Tuning an antibody against a BON domain-containing protein

The target is a BON domain-containing protein from a Chloroflexota bacterium.

Target sequence: MGDPPPVRGDLRPVSEPRPDYLPEAIREKLIHDPRVAEQDLRVEVRAHRVMLGGNVSSPQLKQRITEVAKELLPDYEVVNETTVVPAAEPDGEEPVS

Starting antibody Fv, numbered sequentially along each chain: VH: QVQLVQSGAEVKKPGASVKVSCKASGYTFNDYLMQWVRQAPGQGLEWMGEILPLFGTTEYTENFKDRVTMTRDTSTSTVYMELSSLRSEDTAVYYCARDGSDYDDGKRDMVWGQGTLVTVSS VL: DIQMTQSPSSLSASVGDRVTITCGASENINNKLNWYQQKPGKAPKLLIYGASNLEDGVPSRFSGSGSGTDFTLTISSLQPEDFATYYCQNYYSTPLTFGQGTKVEIK

Predicted structure:
């Protein structure tokens, strides 16, 4: 004896919200770079400082992501705060390439 | 002082292309979206698209995407809007406008160029 | 695409009148709405952002209200310098569509 489900689609936006453009543009550029194999990246930007977060599968990939970010963003300070989670754990299945 | 200065008026024939420039000064050029908006004589405002100068990435309104190209030159702090296959209904004033959405505080602080009249006539 | 519908398309009013312009969005835009004033031969000027936030330097007789899909610009006491065309714009999602405009004439 439950309430009926809400009516679908009646007031929900059909359009995707315009993102916070700078952090999302940086994130999109990183995750679509073929040298970056991880989709679990978060990006924060304060002034010209980019902080990278999320889980990565190895220390080598963590270092590679930092190198790619510095190459893309030469006028920014890049701080890689990602956590290395050994390879048996990656759940990300959305291949970029 | 934030300022956007656009190139001068253009007269074109149907089928030609036009490239309008918008030179920015007084702020960190790469960090702010630049929009293009046009207005035909006696008509309303029409959003055409935008570019993020940091990466040169663009978003266009569907009506324009096959004919418009937006680019930038970071060394001169200039964005460009090129519209091809011109028709008489493309006669309009074309504005560049810096989106004022400061990422850090969400405040809007819009800056507009002076407008560029493009006239398309045979 | 989000469509923005303004009403009325034009109006005439006397100095001192209260003027109300409405803007309807075809879907919820989470109050991401701008109001602009445009005078002949000039670029648009931002008045209100976020549906209700007054831009710096804009007179306090201008105000914005509404939410979701229904928005209103109000001029509490019309002044001669308020002769202009007014536009709403969605900035929730691209394309950042404008309403068709409302021309305000002073009588």
């Amino acid at each position: 004896m439950g309430d009926p489900p809400p009516v679908r689609g009646d007031l929900r936006p059909v359009s995707e919200p315009r993102p916070d453009y700078l952090p999302e543009a940086i994130r999109e550029k990183l995750i679509h770079d073929p040298r970056v194999a991880e989709q679990d990246l978060r990006v924060e930007v304060r002034a010209h400082r980019v902080m990278l977060g999320g889980n990565v599968s190895s220390p080598q990939l963590k270092q590679r992501i930092t190198e790619v970010a510095k190459e893309l963003l030469p006028d920014y300070e890049v701080v890689n705060e990602t956590t290395v989670v050994p390879a048996a754990e990656p759940d990300g299945e959305e291949p970029v390439s | 002082q934030v300022q956007l200065v656009q190139s001068g008026a253009e007269v074109k024939k149907p089928g030609a292309s036009v490239k309008v420039s918008c030179k920015a000064s007084g702020y960190t050029f790469n960090d702010y979206l630049m929009q293009w908006v046009r207005q035909a004589p006696g008509q309303g405002l029409e959003w055409m698209g935008e570019i993020l100068p940091l990466f040169g990435t663009t978003e266009y309104t569907e009506n324009f995407k096959d004919r418009v190209t937006m680019t930038r030159d970071t060394s001169t702090s200039t964005v460009y809007m090129e519209l091809s296959s011109l028709r008489s209904e493309d006669t309009a004033v074309y504005y560049c406008a810096r989106d004022g959405s400061d990422y850090d505080d969400g405040k809007r602080d819009m800056v507009w160029g002076q407008g560029t009249l493009v006239t398309v006539s045979s | 695409d989000i469509q923005m519908t303004q009403s009325p398309s034009s109006l005439s009013a006397s100095v001192g009148d209260r003027v109300t312009i409405t803007c309807g969005a075809s879907e919820n835009i989470n109050n991401k709405l701008n109001w602009y004033q445009q005078k002949p031969g000039k670029a648009p000027k931002l008045l209100i952002y976020g549906a209700s936030n007054l831009e710096d330097g804009v007179p306090s007789r201008f105000s914005g209200s509404g939410s979701g899909t229904d928005f209103t610009l109000t001029i509490s006491s019309l002044q001669p310098e308020d002769f202009a065309t007014y536009y709403c714009q969605n900035y929730y999602s691209t394309p950042l569509t404008f309403g068709q405009g409302t021309k305000v004439e002073i009588k």

All structures and binding outcomes here are a model's predictions, not laboratory measurements.

Trial 1 pairs heavy-chain L54G with light-chain E27M, and computed binding is far weaker than for the starting design, our reference until something improves on it. Leu54 rests against the target's Ile26 and Leu73, while Glu27 hydrogen-bonds to target Ser15 and the Val14 backbone. The variant has no reliable pose, but glycine removes a hydrophobic side chain and methionine lacks glutamate's oxygens, so either could be costly.

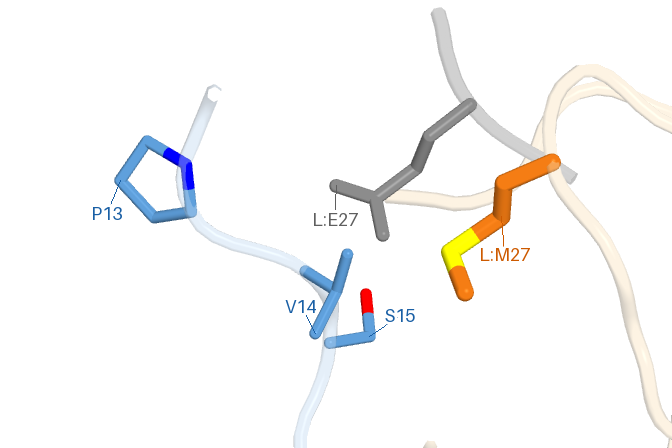
Light-chain E27M beside target Pro13, Val14 and Ser15, with the old side chain gray, the new one orange and target residues blue. In every panel, a dashed line is a polar contact in that particular model; the text follows the consensus of the predictions, so the two can differ.

In trial 2, the heavy-chain D31G and Y103Q variant shows roughly unchanged predicted binding, so the reference stays. Gly31 gives up aspartate's hydrogen bond to target Tyr76, and Gln103 loses the ring's contacts with target Asp20 and Pro23. Neither interaction appears essential.

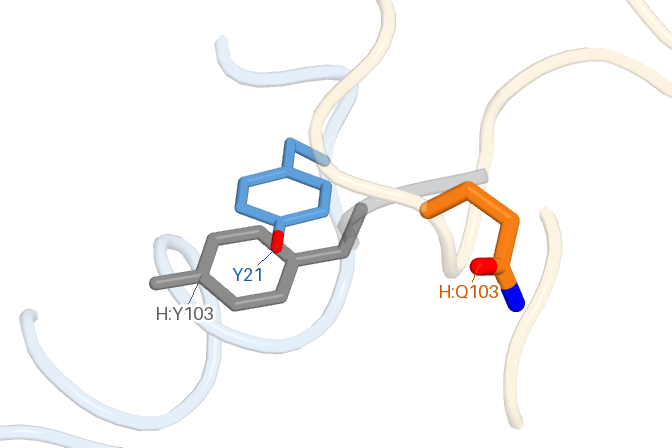
Heavy-chain Y103Q near target Tyr21, with the old binder overlaid on the new pose.

After heavy-chain Y103F and light-chain T94R in trial 3, predicted affinity is about the same, and neither replacement is kept. Phe103 spreads along the target from Asp20 to Pro23. Arg94 keeps threonine's contact with target Arg18 and reaches Pro19, but brings two positive charges together. Repulsion may offset the extra packing, or both may matter little.

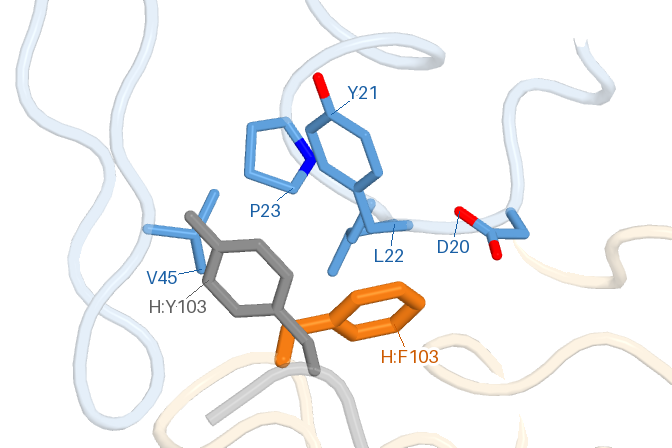
Heavy-chain Y103F with target Asp20 through Pro23 and Val45.

Trial 4 makes heavy-chain F55R and light-chain Y92F, and the model's call is greatly weakened binding, so both are dropped. Phe55 lies on a helical patch of target Ala25, Ile26, Lys29 and Leu73. Tyr92 touches target Pro13 and Pro17 and forms a backbone hydrogen bond with Arg18, roles phenylalanine could plausibly fill. The variant cannot be placed confidently, but the likelier problem is a positive charge on a largely hydrophobic patch beside a lysine.

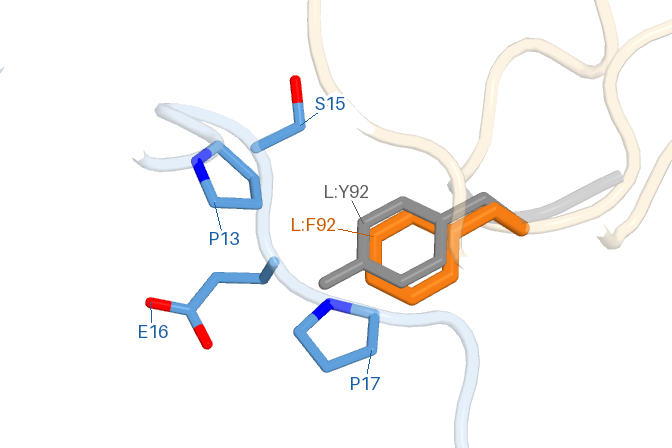
Light-chain Y92F overlaid on the earlier pose, with target Pro13, Ser15, Glu16 and Pro17.

Trial 5 brings light-chain E27D and Y91V, and per the model, binding hardly moves, leaving the reference in place. The shorter Asp27 only grazes target Pro13 to Ser15 and loses glutamate's hydrogen bonds, while position 91 stays at the fringe of target Arg18. Those bonds seem dispensable, which casts suspicion on L54G in trial 1.

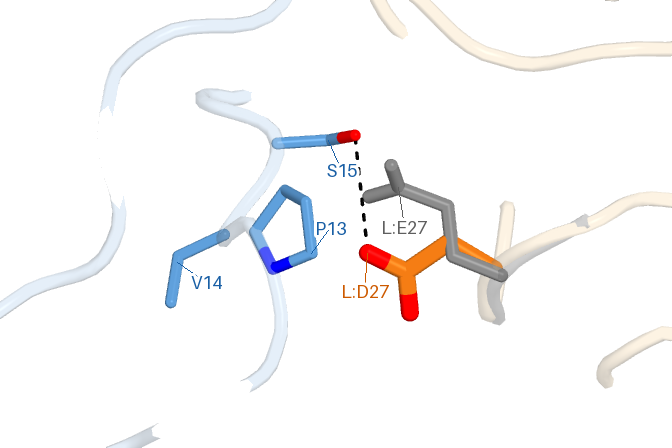
Light-chain E27D with target Pro13, Val14 and Ser15, the old binder overlaid on the new pose.

In trial 6, the variant with heavy-chain L52V and light-chain S93H is predicted to bind worse than the reference and is set aside. Leu52 leans on target Tyr21, and Ser93 hydrogen-bonds to the backbone of target Glu16. Valine may be too short or histidine too bulky, but with the new pose uncertain, both are guesses.

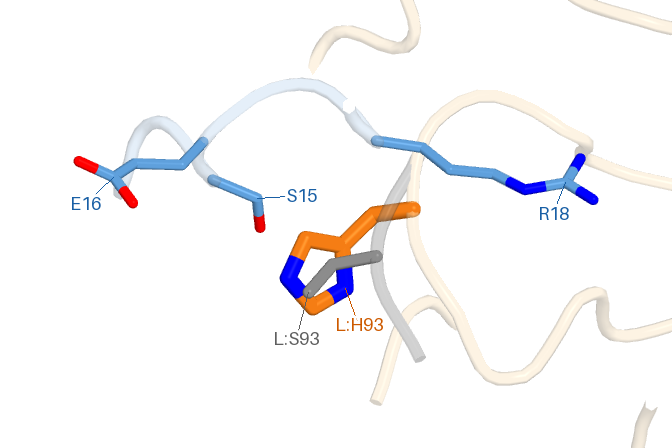
Light-chain S93H with target Ser15, Glu16 and Arg18.

For heavy-chain S101H and D104E in trial 7, the computed result is tighter binding, and this variant becomes the reference. Ser101 hardly reaches target Tyr21, whereas histidine's ring settles against it. Asp104 has no lasting partner, but the longer glutamate meets target Arg46 and hydrogen-bonds to the Ala47 backbone. Added reach at either position could explain the gain.

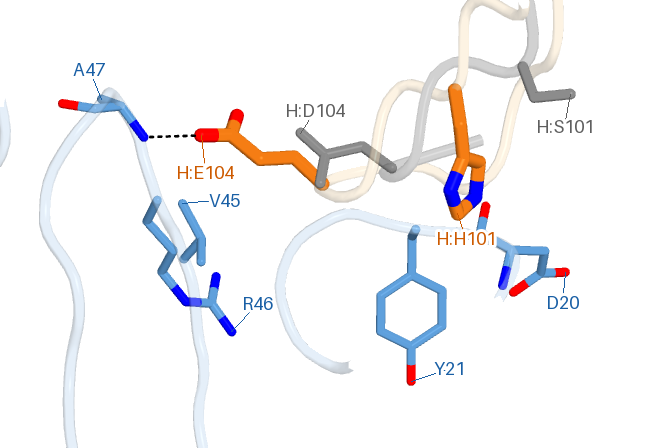
Heavy-chain S101H and D104E with target Asp20, Tyr21, Val45, Arg46 and Ala47.

The heavy-chain F55Q and H101W variant of trial 8 shows sharply reduced predicted binding and is discarded. No dependable pose emerges. Tryptophan might crowd target Tyr21 where histidine fits, and glutamine takes the aromatic ring off the target's patch around Ile26. If position 55 is responsible, even an uncharged polar side chain is a poor substitute.

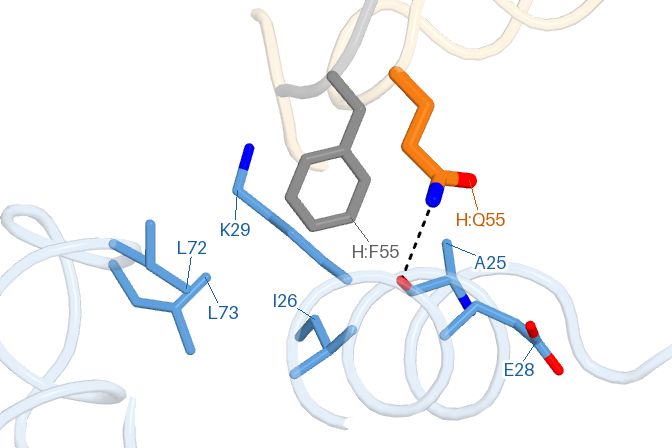
Heavy-chain F55Q with target Ala25, Ile26, Glu28, Lys29, Leu72 and Leu73.

After heavy-chain H101L and Y103Q in trial 9, expected affinity is much the same, and the reference holds. Leucine takes over histidine's contact with target Tyr21, suggesting that a ring is not required. Gln103 loses most of tyrosine's packing against target Tyr21, Leu22, Pro23 and Val45, again at little apparent cost.

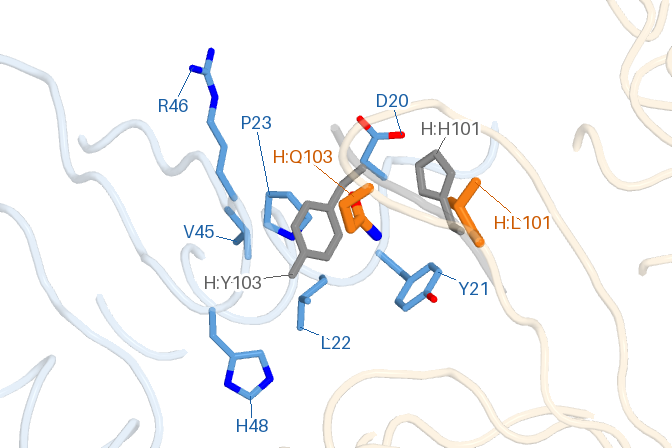
Heavy-chain H101L and Y103Q with target Asp20 through Pro23, Val45, Arg46 and His48.

Trial 10 combines heavy-chain F55K and light-chain Y91F, and the predicted verdict is much weaker binding, so neither carries forward. Tyr91 only brushes target Arg18, making its hydroxyl an unlikely cause. Lysine at 55 would put a charge where phenylalanine covers target Ile26 and Lys29. Although the pose is unresolved, three different polar replacements of Phe55 have now accompanied large losses.

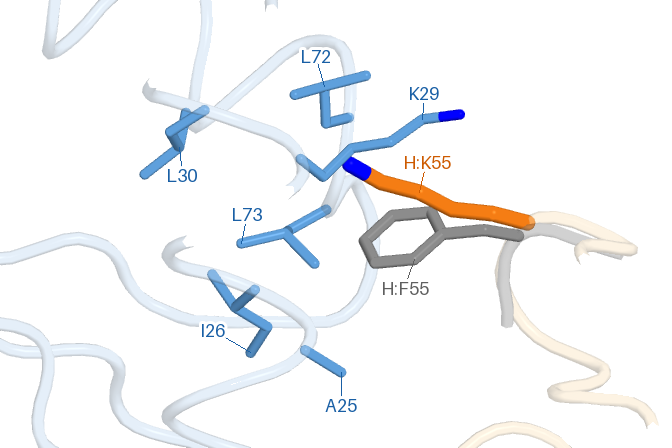
Heavy-chain F55K overlaid on the earlier pose, with target Ala25, Ile26, Lys29, Leu30, Leu72 and Leu73.

With light-chain Y92K and L96I in trial 11, modelled binding moves neither clearly up nor down, and the reference is unchanged. Like tyrosine, Lys92 lies against target Pro17, probably using its long carbon chain, and keeps the backbone bond to Arg18. Ile96 largely loses leucine's contact with that arginine. Heavy-chain Asp99 meanwhile trades its salt bridge to target Arg18 for contacts with Tyr21, which may compensate.

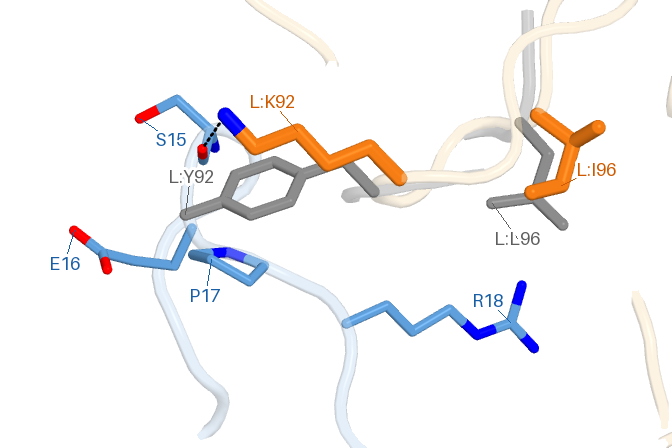
Light-chain Y92K and L96I with target Ser15 through Arg18.

Trial 12 introduces heavy-chain T57D and light-chain T94N, and according to the prediction, the variant binds better, becoming the new reference. Where Thr94 simply touches target Arg18, asparagine hydrogen-bonds to it, an amide oxygen being a natural acceptor for arginine. Position 57 stays marginal, skimming target Lys29 before and Ala25 after. The contacts point toward Asn94, though the pair is not separated and heavy-chain Leu52 also gains a contact with target Leu22.

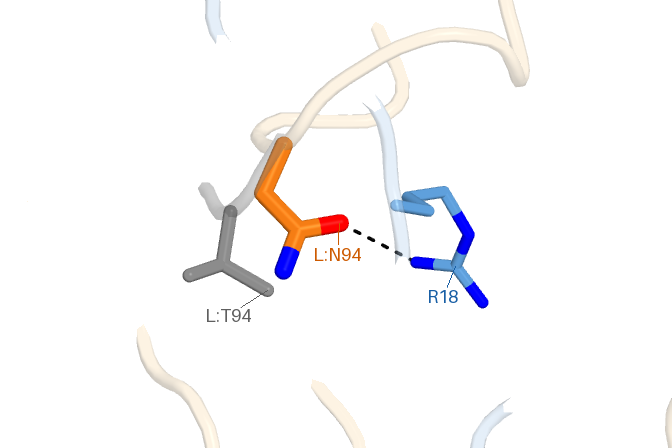
Light-chain T94N with target Arg18.

For heavy-chain G100F and light-chain N94T in trial 13, computed binding is far weaker, so Gly100 and Asn94 stay. Restoring threonine turns the hydrogen bond to target Arg18 back into simple packing. Position 100 has no stable target contact in either form, but replacing a flexible glycine could distort the loop, and nearby heavy-chain Tyr103 does lose hold of target Tyr21. Both replacements may contribute.

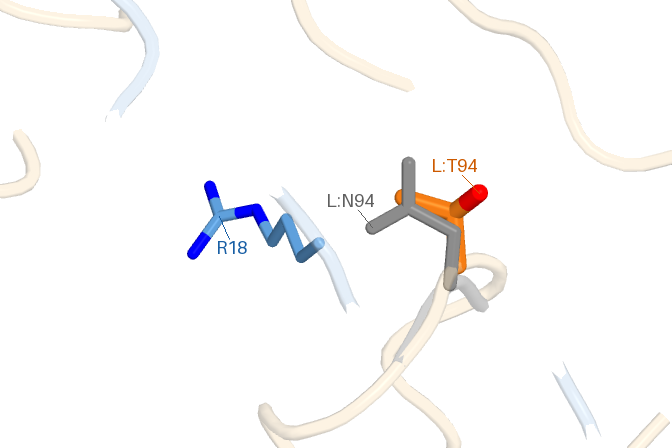
Light-chain N94T with target Arg18.

In trial 14, the heavy-chain E104D and D105T variant shows essentially unaltered predicted binding and is not adopted. Glu104 by now only skims target Arg46, whereas aspartate sits against it, and position 105 finds no regular partner either way. Since undoing D104E costs little here, S101H may have been the more useful half of trial 7.

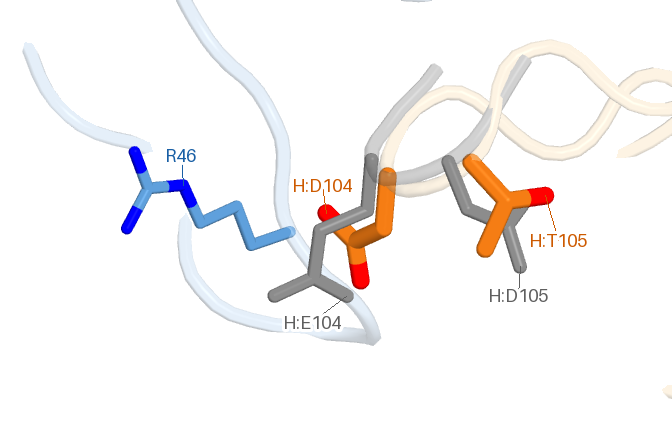
Heavy-chain E104D and D105T with target Arg46.

After heavy-chain T28S and E50Q in trial 15, predicted affinity is higher, and both enter the reference. Ser28 hydrogen-bonds to target His48, which threonine merely touches. Gln50 exchanges glutamate's salt bridge with target Arg18 for hydrogen bonds to both Arg18 and Tyr21, and also rests against that tyrosine. Heavy-chain Asp99 picks up the salt bridge, and heavy-chain Glu59 gains a bond to target Tyr21. An amide can both donate and accept hydrogen bonds, which may suit this junction, though Ser28 could share the credit.

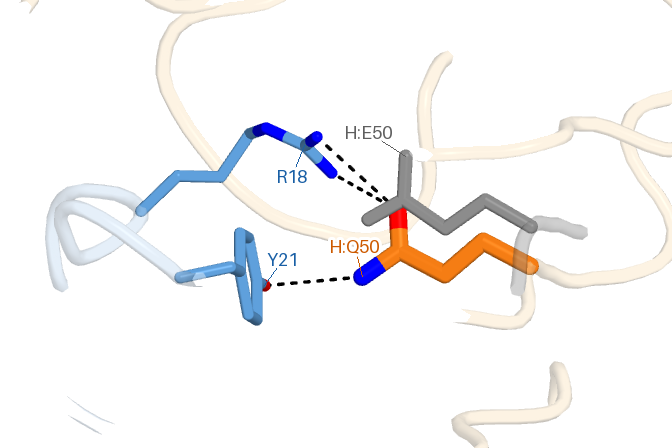
Heavy-chain E50Q with target Arg18 and Tyr21.

Trial 16 makes heavy-chain D102N and light-chain Y92D, and the model's call is binding far below the reference, so both are rejected. Neither side chain at 102 engages the target consistently. Asp92 loses tyrosine's packing on target Pro17 and its backbone bond to Arg18, the pose shifts, and heavy-chain Gln50 loses its bonds to target Arg18 and Tyr21. Given that lysine is tolerated at 92, aspartate may offer too little nonpolar surface for the proline.

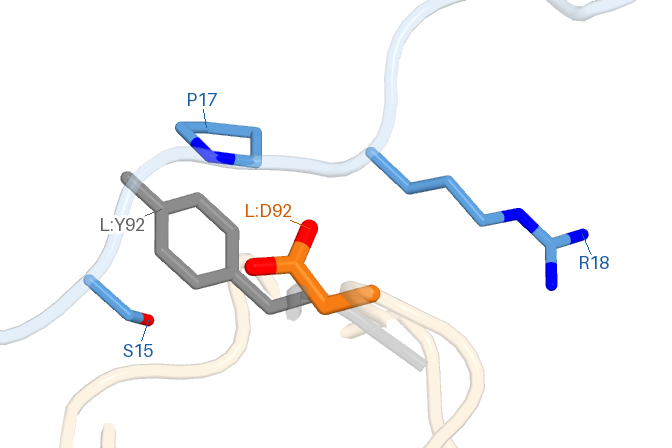
Light-chain Y92D with target Ser15, Pro17 and Arg18.

The best design is the one from trial 15, carrying heavy-chain T28S, E50Q, T57D, S101H and D104E with light-chain T94N. It is predicted to bind far better than the start, with a confidently modelled interface.

Final sequence: VH: QVQLVQSGAEVKKPGASVKVSCKASGYSFNDYLMQWVRQAPGQGLEWMGQILPLFGDTEYTENFKDRVTMTRDTSTSTVYMELSSLRSEDTAVYYCARDGHDYEDGKRDMVWGQGTLVTVSS VL: DIQMTQSPSSLSASVGDRVTITCGASENINNKLNWYQQKPGKAPKLLIYGASNLEDGVPSRFSGSGSGTDFTLTISSLQPEDFATYYCQNYYSNPLTFGQGTKVEIK

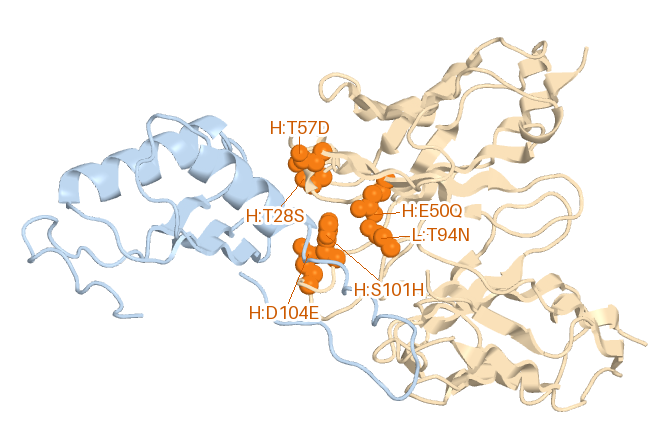
The whole final complex, with the target pale blue, the binder pale orange and side chains that differ from the start as orange spheres.

The predictions favor hydrophobic cover for the target's helical patch at Ala25, Ile26 and Lys29 and for neighboring Leu73, supplied by heavy-chain Leu54 and Phe55. Around target Arg18 and Tyr21, they favor neutral amides at heavy-chain 50 and light-chain 94, each hydrogen-bonding to both residues in the final design. Heavy-chain Asp99 supplies the countercharge, and heavy-chain Leu33 and Leu52 lie against the tyrosine.

Light-chain 92 appears to need enough nonpolar surface to rest on target Pro17, while its backbone and light-chain Ser93 hydrogen-bond to the same target loop. Serine at heavy-chain 28 and a medium-sized side chain at heavy-chain 101 also accompany predicted gains, although His101 is not among the final design's steady contacts. Heavy-chain 31, 103, 104 and 105 and light-chain 91 look more forgiving.

Because every replacement comes paired with another, these assignments remain inferences. With that limit, the predictions argue against polar or charged residues at heavy-chain 55, glycine at heavy-chain 54 and aspartate at light-chain 92, and more tentatively against shortening heavy-chain 52 or adding bulk at heavy-chain 100 or light-chain 93.